# Reading an antibody interface on Babesia TRM112

How can an antibody grip a surface where opposite charges sit side by side and hydrophobic groups lie scattered among them? This site on the Babesia multifunctional methyltransferase subunit TRM112 poses that problem across its loops and strands. Burying a charge costs it its water, so a binder must offer something in return while also fitting the nonpolar patches.

Target sequence: MRLITHNLIMCNTDKCVGGYPLRISLSIEDNACKTEPQVLNPQFIRKIIKRMDYPVLVEAAKSIGLQLPSTYSEEDLEDEKFIAHIHHCILEFHVLEATMQCPKCDRVYKVSKGIPNMLHVESVD

Starting antibody Fv: VH: EVQLVQSGAEVKKPGASVKVSCKASGYGFTDWILHWVRQAPGQGLEWMGRIVPLSGLTNYAQKFQGRVTMTRDTSISTAYMELSRLRSDDTAVYYCARGNFGYWGQGTLVTVSS VL: QSVLTQPPSVSEAPRQRVTISCSGSSSLMGKSDVHWYQQLPGKAPKLLIYYDNKRPAGVSDRFSGSKSGTSASLAISGLQSEDEADYYCAAPDDELQSLVFGGGTKLTVL

Modelled complex:
Amino acid sequence: MRLITHNLIMCNTDKCVGGYPLRISLSIEDNACKTEPQVLNPQFIRKIIKRMDYPVLVEAAKSIGLQLPSTYSEEDLEDEKFIAHIHHCILEFHVLEATMQCPKCDRVYKVSKGIPNMLHVESVD
Amino acid sequence: EVQLVQSGAEVKKPGASVKVSCKASGYGFTDWILHWVRQAPGQGLEWMGRIVPLSGLTNYAQKFQGRVTMTRDTSISTAYMELSRLRSDDTAVYYCARGNFGYWGQGTLVTVSS
Amino acid sequence: QSVLTQPPSVSEAPRQRVTISCSGSSSLMGKSDVHWYQQLPGKAPKLLIYYDNKRPAGVSDRFSGSKSGTSASLAISGLQSEDEADYYCAAPDDELQSLVFGGGTKLTVL
């Protein structure tokens, strides 16, 4: 799971009202994450970061051992180092084994082999 | 039907430990966080901590840090709360609760008497 | 720790309507996350209202919840003797990653 994907997903439990963001806890196993190089497209990064929830991205990055500035300015969008770092965090770093917790209902989701299991469990009422 | 069934009442002396169990049924045990809450006689609800049954990861209220241990056995869908070095003011009903406290166990009375 | 404030007790006649208030800081109350619990004498708490105003299956429509600003309310209409209980509000504290309970309100039906 990449952080660009994490930024878009939210709790889908029937009794939950918009649980977001899901809180990531990496597995302690050696294969919990990996980095895969991707071709940097600076224009795409500048465009997508404006569409992302940046505070959520900062907290997600922290939870997986990455660091981002708490805010950014228009000048940062012209900084090649900042753009490359965002590219690394959202597209190159992969969460392979983790749990994710809904902050509203405490539903637990598993990330396994890089795939978040968002399967809806049948509602019981 | 979601059910949380707790172990029976216990009487303990000061300085002892108590271990309360909570058996879950009617849902995927590892799909939800489990909380522990206590209620002293005539008092309100006091959150003690929580466990993520899938990973075993715990988070304890600062008041209980160093005295409480929360565990689980996923093969029997059961969570445990152990409180050590008991004092008379630990006399309470102890509850397990699922998720955002939508489902509660029946409670376990722990009496600590000299 | 963040505090949710409830009146210690309320009372009202049978078949009337009562409201129970719950107030807290804007950081604690600023989201749609207030829950209400009924605790009958000698029983475990039971979820009555979740996310400010939603009722679980099996809870009578005599119970309703609302929130405005930093104050939430539980309303009970058509009061019955079996409504005598303690009522708790609760809200999540994001910094503690835990639920905070109010002190509780004892309802007496006169």

Every structure and change in binding here comes from a model's assessment of each variant's interface, and none is measured. Binder residues are marked HC for heavy chain or LC for light chain, and unmarked residues belong to the target. Numbering is sequential along each chain. Each candidate is built on and compared with the template, the best design so far.

At the start, HC D31 and HC I33 form backbone-to-backbone hydrogen bonds with V108 and D106. HC H35 also bonds to D106, and HC W32 rests against T13, C105 and R107. The light chain meets C16, V17 and K104.

## 1. HC L54F + HC G99S + LC S32L

HC L54, in CDR-H2, lies against T99, V108 and K110. HC G99 grazes C105 and D106, and LC S32 grazes K104. What happens when all three grow?

The candidate is predicted to bind worse and is dropped. The model cannot place it reliably, so crowding at any of these positions is only a guess.

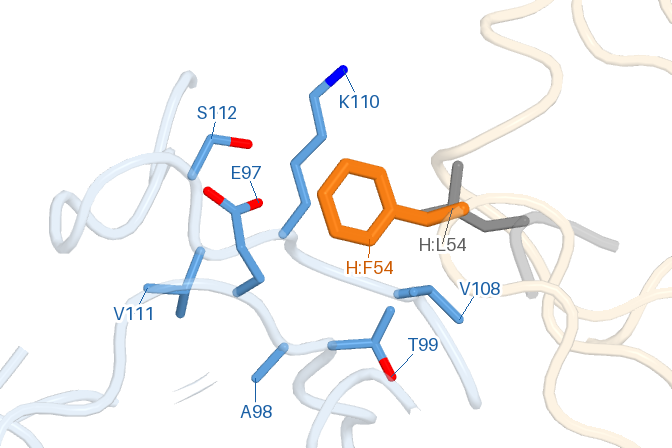
HC L54F near T99, V108 and K110, with the old side chain gray, the new one orange and target residues blue. Only one of the repeated predictions is pictured each time, with dashes for its possible hydrogen bonds; the text counts only contacts that most of the models share.

## 2. HC T30F + LC A57R

HC T30 only brushes V108, and LC A57 only brushes D125. What do an aromatic ring and a positive charge do at these margins?

Predicted binding is worse, and the template stays. Arginine could in principle pair with aspartate, but no dependable pose emerges to show such a pair.

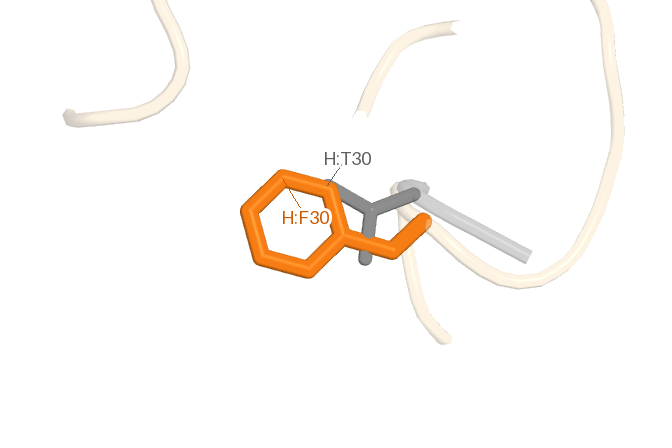
HC T30F overlaid on the template's pose, with no target residue near enough to draw.

## 3. HC F101N + LC E95S

Neither HC F101, in CDR-H3, nor LC E95, in CDR-L3, holds a steady contact with the target. Does removing a ring and a charge there matter?

This pair is predicted to bind better and becomes the template. Neither new residue holds a steady contact either, so the contacts leave the gain unexplained. An indirect effect on loop shape is possible.

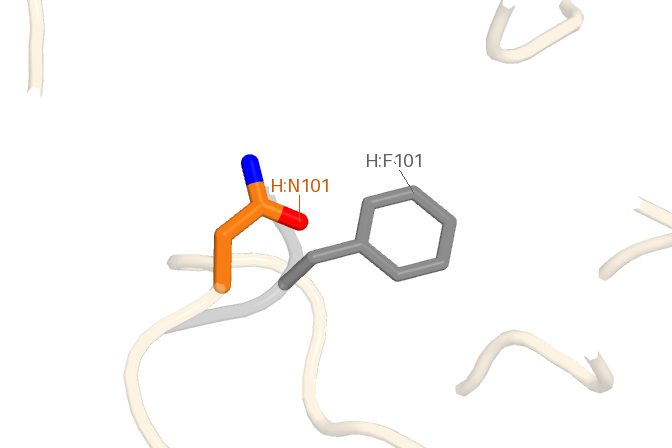
HC F101N, with no target residue close enough to appear.

## 4. HC L54M + HC R98S + LC A57F

Methionine puts an unbranched chain where HC L54 meets T99, V108 and K110. HC R98 has no lasting target contact, and LC A57 skims D125. How does the combination fare?

It is predicted to bind far worse, has no trustworthy pose, and is discarded. Leucine's shape may matter, or HC R98 may support CDR-H3 from its base.

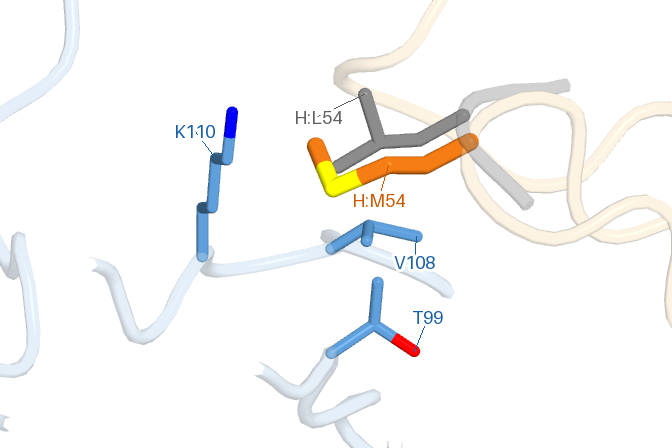
HC L54M beside T99, V108 and K110.

## 5. HC L54S + LC D33Y

HC L54 covers the patch around V108, while LC D33, in CDR-L1, forms a salt bridge with K104. What follows from giving both a hydroxyl side chain?

The model predicts far worse binding and settles on no clear pose, so the template stands. Serine offers little nonpolar surface and tyrosine cannot form a salt bridge. Either loss could contribute.

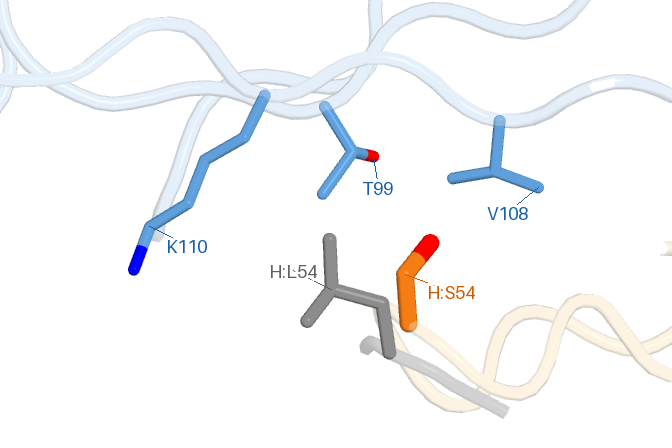
HC L54S overlaid on the template's pose, beside T99, V108 and K110.

## 6. HC R50K + LC D94F

HC R50 now just reaches Q101. LC D94 lies against P103 and holds R23 with both a salt bridge and a hydrogen bond from its own backbone. Which way do lysine and phenylalanine move things?

Toward far worse predicted binding, and neither is kept. With the pose uncertain, one plausible inference is that a bulky ring suits the polar spot beside R23 poorly.

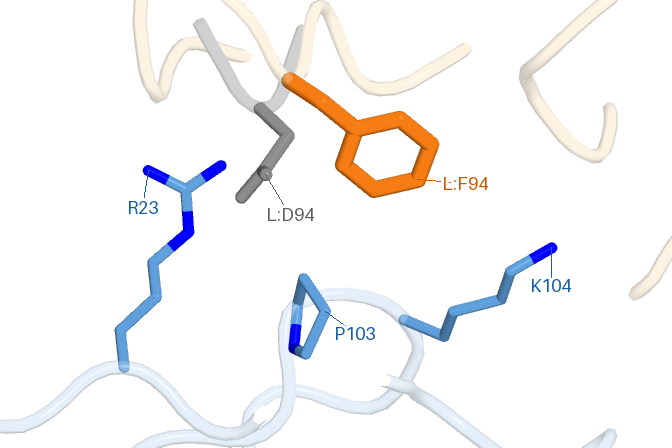
LC D94F with R23, P103 and K104.

## 7. HC G102Y + LC Y51M

HC G102 makes no steady target contact. LC Y51, in CDR-L2, presses against C16, V17 and K104 and hydrogen-bonds to the K104 backbone. What if one position gains a tyrosine and the other loses one?

This candidate is predicted to bind far worse and is set aside, with no reliable structure. Methionine lacks the ring's broad face, and replacing glycine may also strain CDR-H3.

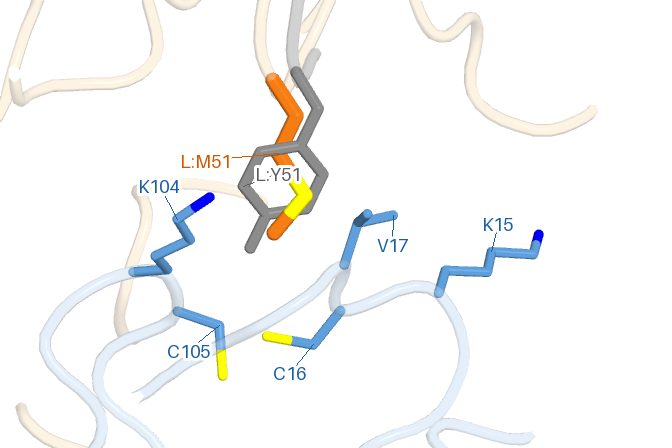
LC Y51M among K15, C16, V17, K104 and C105.

## 8. HC R50T + HC G99K

HC R50 is in slight contact with Q101, as HC G99 is with C105 and D106. What does moving a positive charge from CDR-H2 to CDR-H3 do?

Predicted binding is about the same, so the template is retained. HC K99 forms a salt bridge with D106, but HC T50 has no steady contact and LC D94 loses its backbone bond to R23. The gain and losses may cancel.

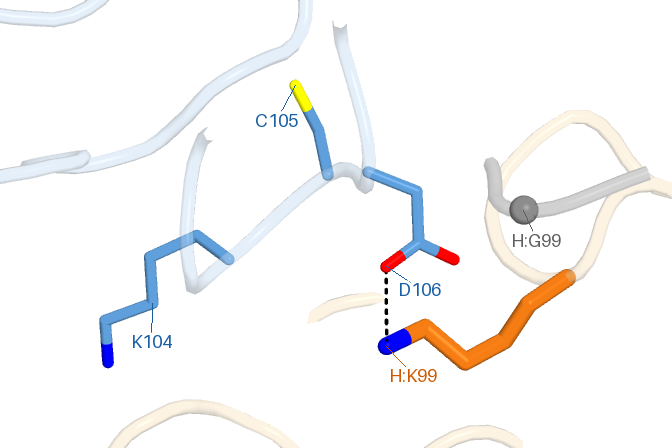
HC G99K beside K104, C105 and D106.

## 9. HC Y103F + LC Y51H

HC Y103 skims V124 and D125, while LC Y51 spans C16, V17 and K104. Both positions stay aromatic, so how much changes?

The pair is predicted to bind worse and is not adopted. HC F103 settles against V124, and the HC N100 backbone gains a bond to D106. However, LC H51 touches only K104, losing C16, V17 and the hydrogen bond. The smaller, more polar ring probably covers this patch less well.

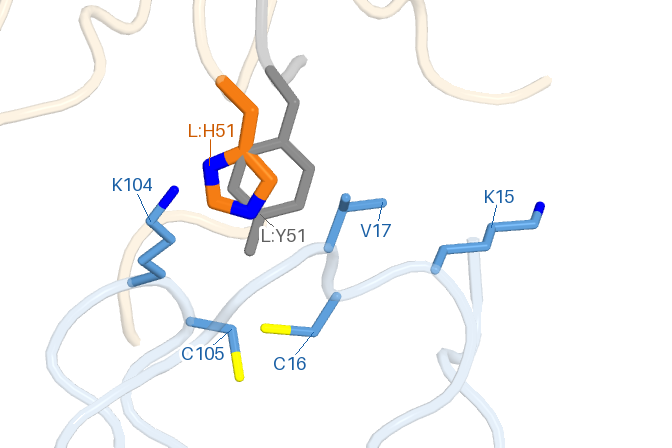
LC Y51H with K15, C16, V17, K104 and C105.

## 10. HC R50S + HC L54Y + LC Y50W

HC R50 grazes Q101, HC L54 sits on the V108 patch, and the framework residue LC Y50 leans on K15. How do one smaller and two larger side chains fit?

Binding is predicted to be far worse, and all three are left behind. The model offers no firm pose. Either larger side chain might crowd the interface, but the effects cannot be separated.

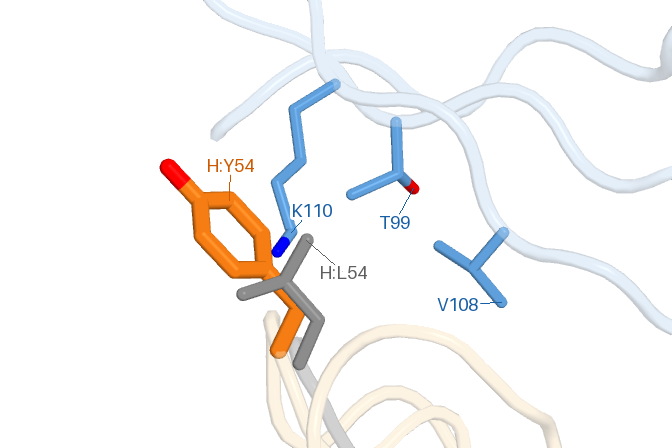
HC L54Y next to T99, V108 and K110.

## 11. HC L54I + LC Y51G

Isoleucine shifts the branch point of HC L54, which touches T99, V108 and K110. Glycine removes the LC Y51 side chain from C16, V17 and K104. What is the net effect?

The prediction is far worse binding with no credible pose, and the template holds. Losing the whole ring is the likelier cause, so this says little about isoleucine alone.

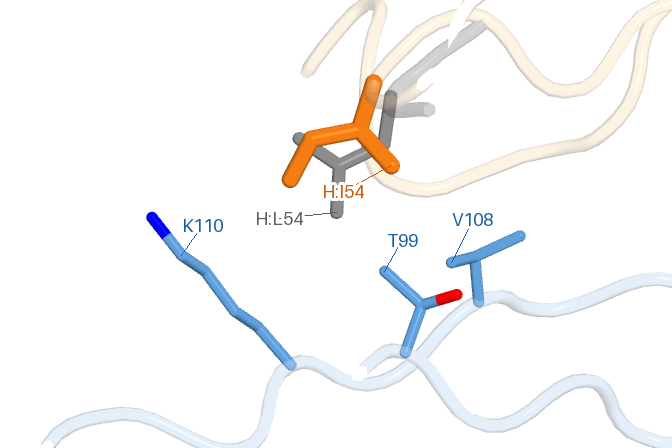
HC L54I against T99, V108 and K110.

## 12. HC N100Q + LC A57Y

HC N100 just brushes C105, and LC A57 just brushes D125. What comes of a longer amide and an added ring?

The candidate is predicted to bind better and takes over as template. HC Q100 hydrogen-bonds to the P103 backbone, lies against D106, and bonds to D106 through both side chain and backbone. LC Y57 has no steady contact. Glutamine's extra reach is the visible explanation, though it is not tested alone.

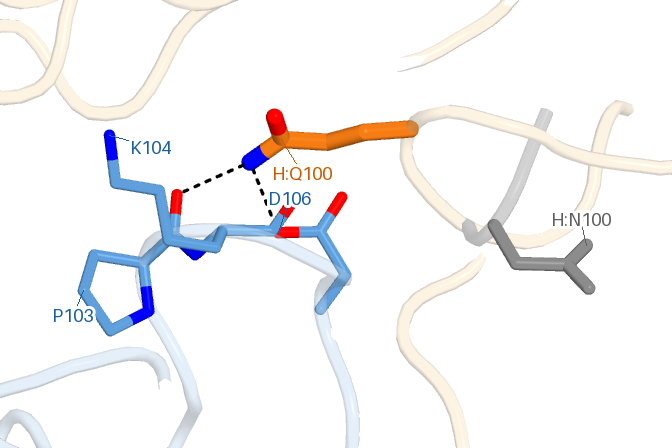
HC N100Q near P103, K104 and D106, with the earlier binder overlaid on the candidate's pose.

## 13. HC G26V + HC V52Y

HC G26 lies at the edge of V124, and HC V52 rests directly on V108. What does extra bulk do here?

It is predicted to make binding far worse, and both mutations are dropped. No convincing pose results. Tyrosine may overfill valine's space, or CDR-H1 may need glycine's flexibility.

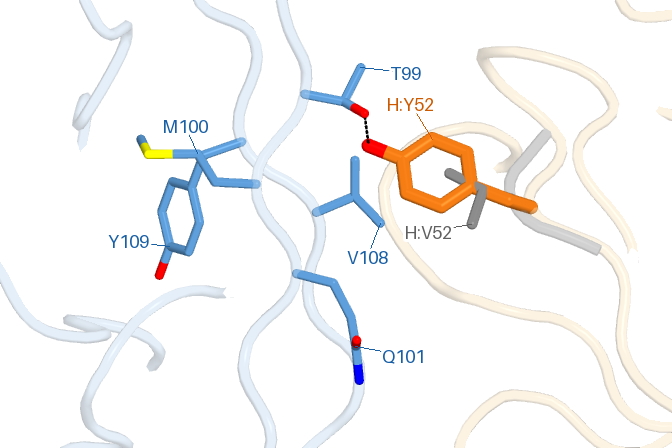
HC V52Y among T99, M100, Q101, V108 and Y109.

## 14. LC S32N + LC D94N

LC S32 now has no steady contact, while LC D94 holds R23 by a salt bridge and a backbone hydrogen bond. How do two asparagines compare?

They are predicted to bind better and enter the template. LC N32 reaches V17, and HC V52 gains contact with Q101. LC N94 gives up the salt bridge but keeps the backbone bond. The charge pair thus seems dispensable here, perhaps offset by the added packing.

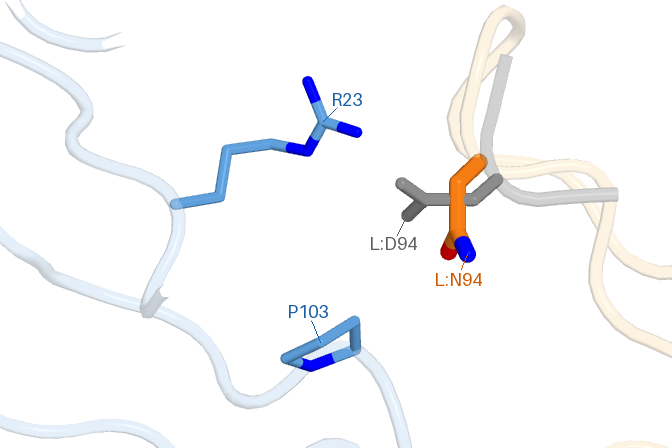
LC D94N beside R23 and P103.

## 15. LC K31W + LC Y51G

The LC K31 backbone hydrogen-bonds to K104, and LC Y51 covers C16, V17 and K104. What happens when one light-chain loop gains a ring and another loses one?

Predicted binding is far worse, the pose is unresolved, and the template is unchanged. Both candidates with LC Y51G fare badly, which points to the missing ring, although tryptophan may add its own cost.

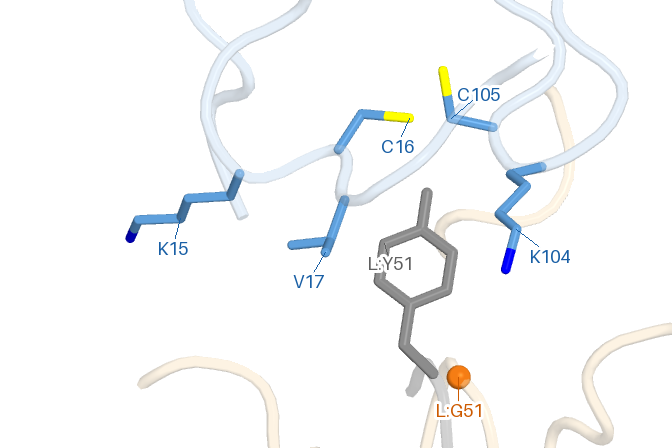
LC Y51G with K15, C16, V17, K104 and C105.

## 16. HC G99K + LC Y51F + LC L96R

HC G99 grazes C105 and D106, and LC L96 has no steady contact. LC Y51 lies on C16, V17 and K104 and bonds to the K104 backbone. What do two added charges and one less hydroxyl bring?

The candidate is predicted to bind better and becomes the template. HC K99 lies against D106, forms a salt bridge with it, and bonds to the K104 backbone. LC F51 loses its hydrogen bond but keeps its packing and adds C105. LC R96 makes no steady contact, and HC Q100 trades its bonds to P103 and D106 for contact with C105. Lysine may be taking over polar duties while the ring preserves the fit, but no single mutation can claim the gain.

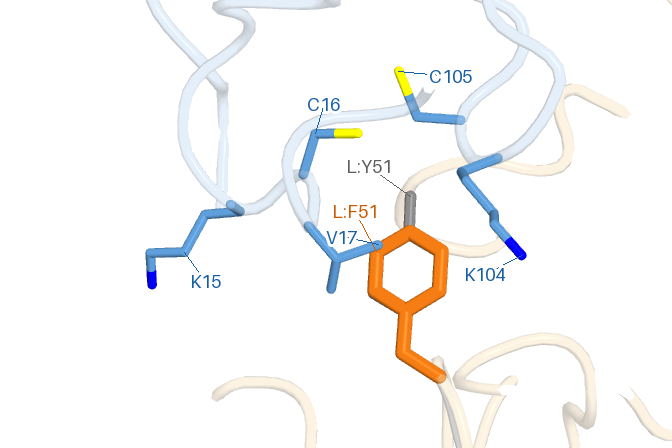
LC Y51F among K15, C16, V17, K104 and C105.

## The resulting design

Candidate 16 is the best overall. It has a confidently modelled interface and is predicted to bind far better than the start. It carries HC G99K + N100Q + F101N and LC S32N + Y51F + A57Y + D94N + E95S + L96R.

Final antibody Fv: VH: EVQLVQSGAEVKKPGASVKVSCKASGYGFTDWILHWVRQAPGQGLEWMGRIVPLSGLTNYAQKFQGRVTMTRDTSISTAYMELSRLRSDDTAVYYCARKQNGYWGQGTLVTVSS VL: QSVLTQPPSVSEAPRQRVTISCSGSSSLMGKNDVHWYQQLPGKAPKLLIYFDNKRPYGVSDRFSGSKSGTSASLAISGLQSEDEADYYCAAPDNSRQSLVFGGGTKLTVL

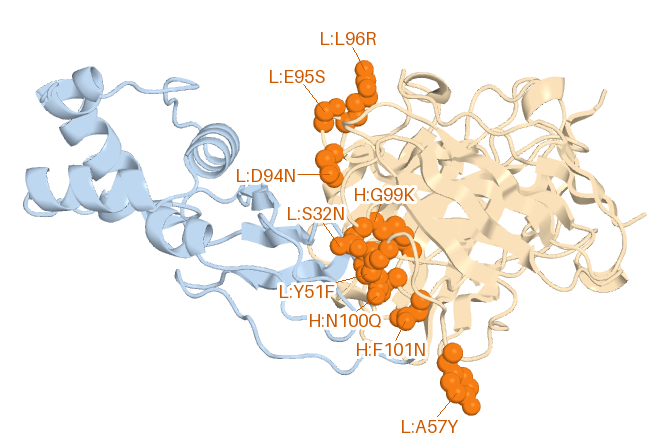
The whole final complex, with the target pale blue, the binder pale orange and side chains that differ from the start as orange spheres.

## What this target wants

The predictions favor a binder that surrounds the stretch from K104 to V108 with matching chemistry. HC D31 and HC I33 pair with the target's backbone, and HC W32 provides a broad aromatic surface. D106 takes hydrogen-bond donors and positive charge from HC H35 and HC K99, with HC Q100 alongside on C105. K104 takes an acid at LC D33 and a bond from the LC K31 backbone.

The nonpolar patches appear to need particular shapes. Around V108, the predictions favor keeping valine at HC 52 and leucine at HC 54. Over C16 and V17, they favor a six-membered aromatic ring at LC 51, with or without a hydroxyl, and accept asparagine nearby at LC 32. Near R23, LC 94 can be a small polar residue without a charge.

They disfavor candidates that remove or shrink the LC 51 ring, replace HC L54, or add large aromatics at HC 52, LC 33 or LC 94. Because every mutation comes with companions, these are patterns across candidates, and the cost of each substitution alone remains uncertain.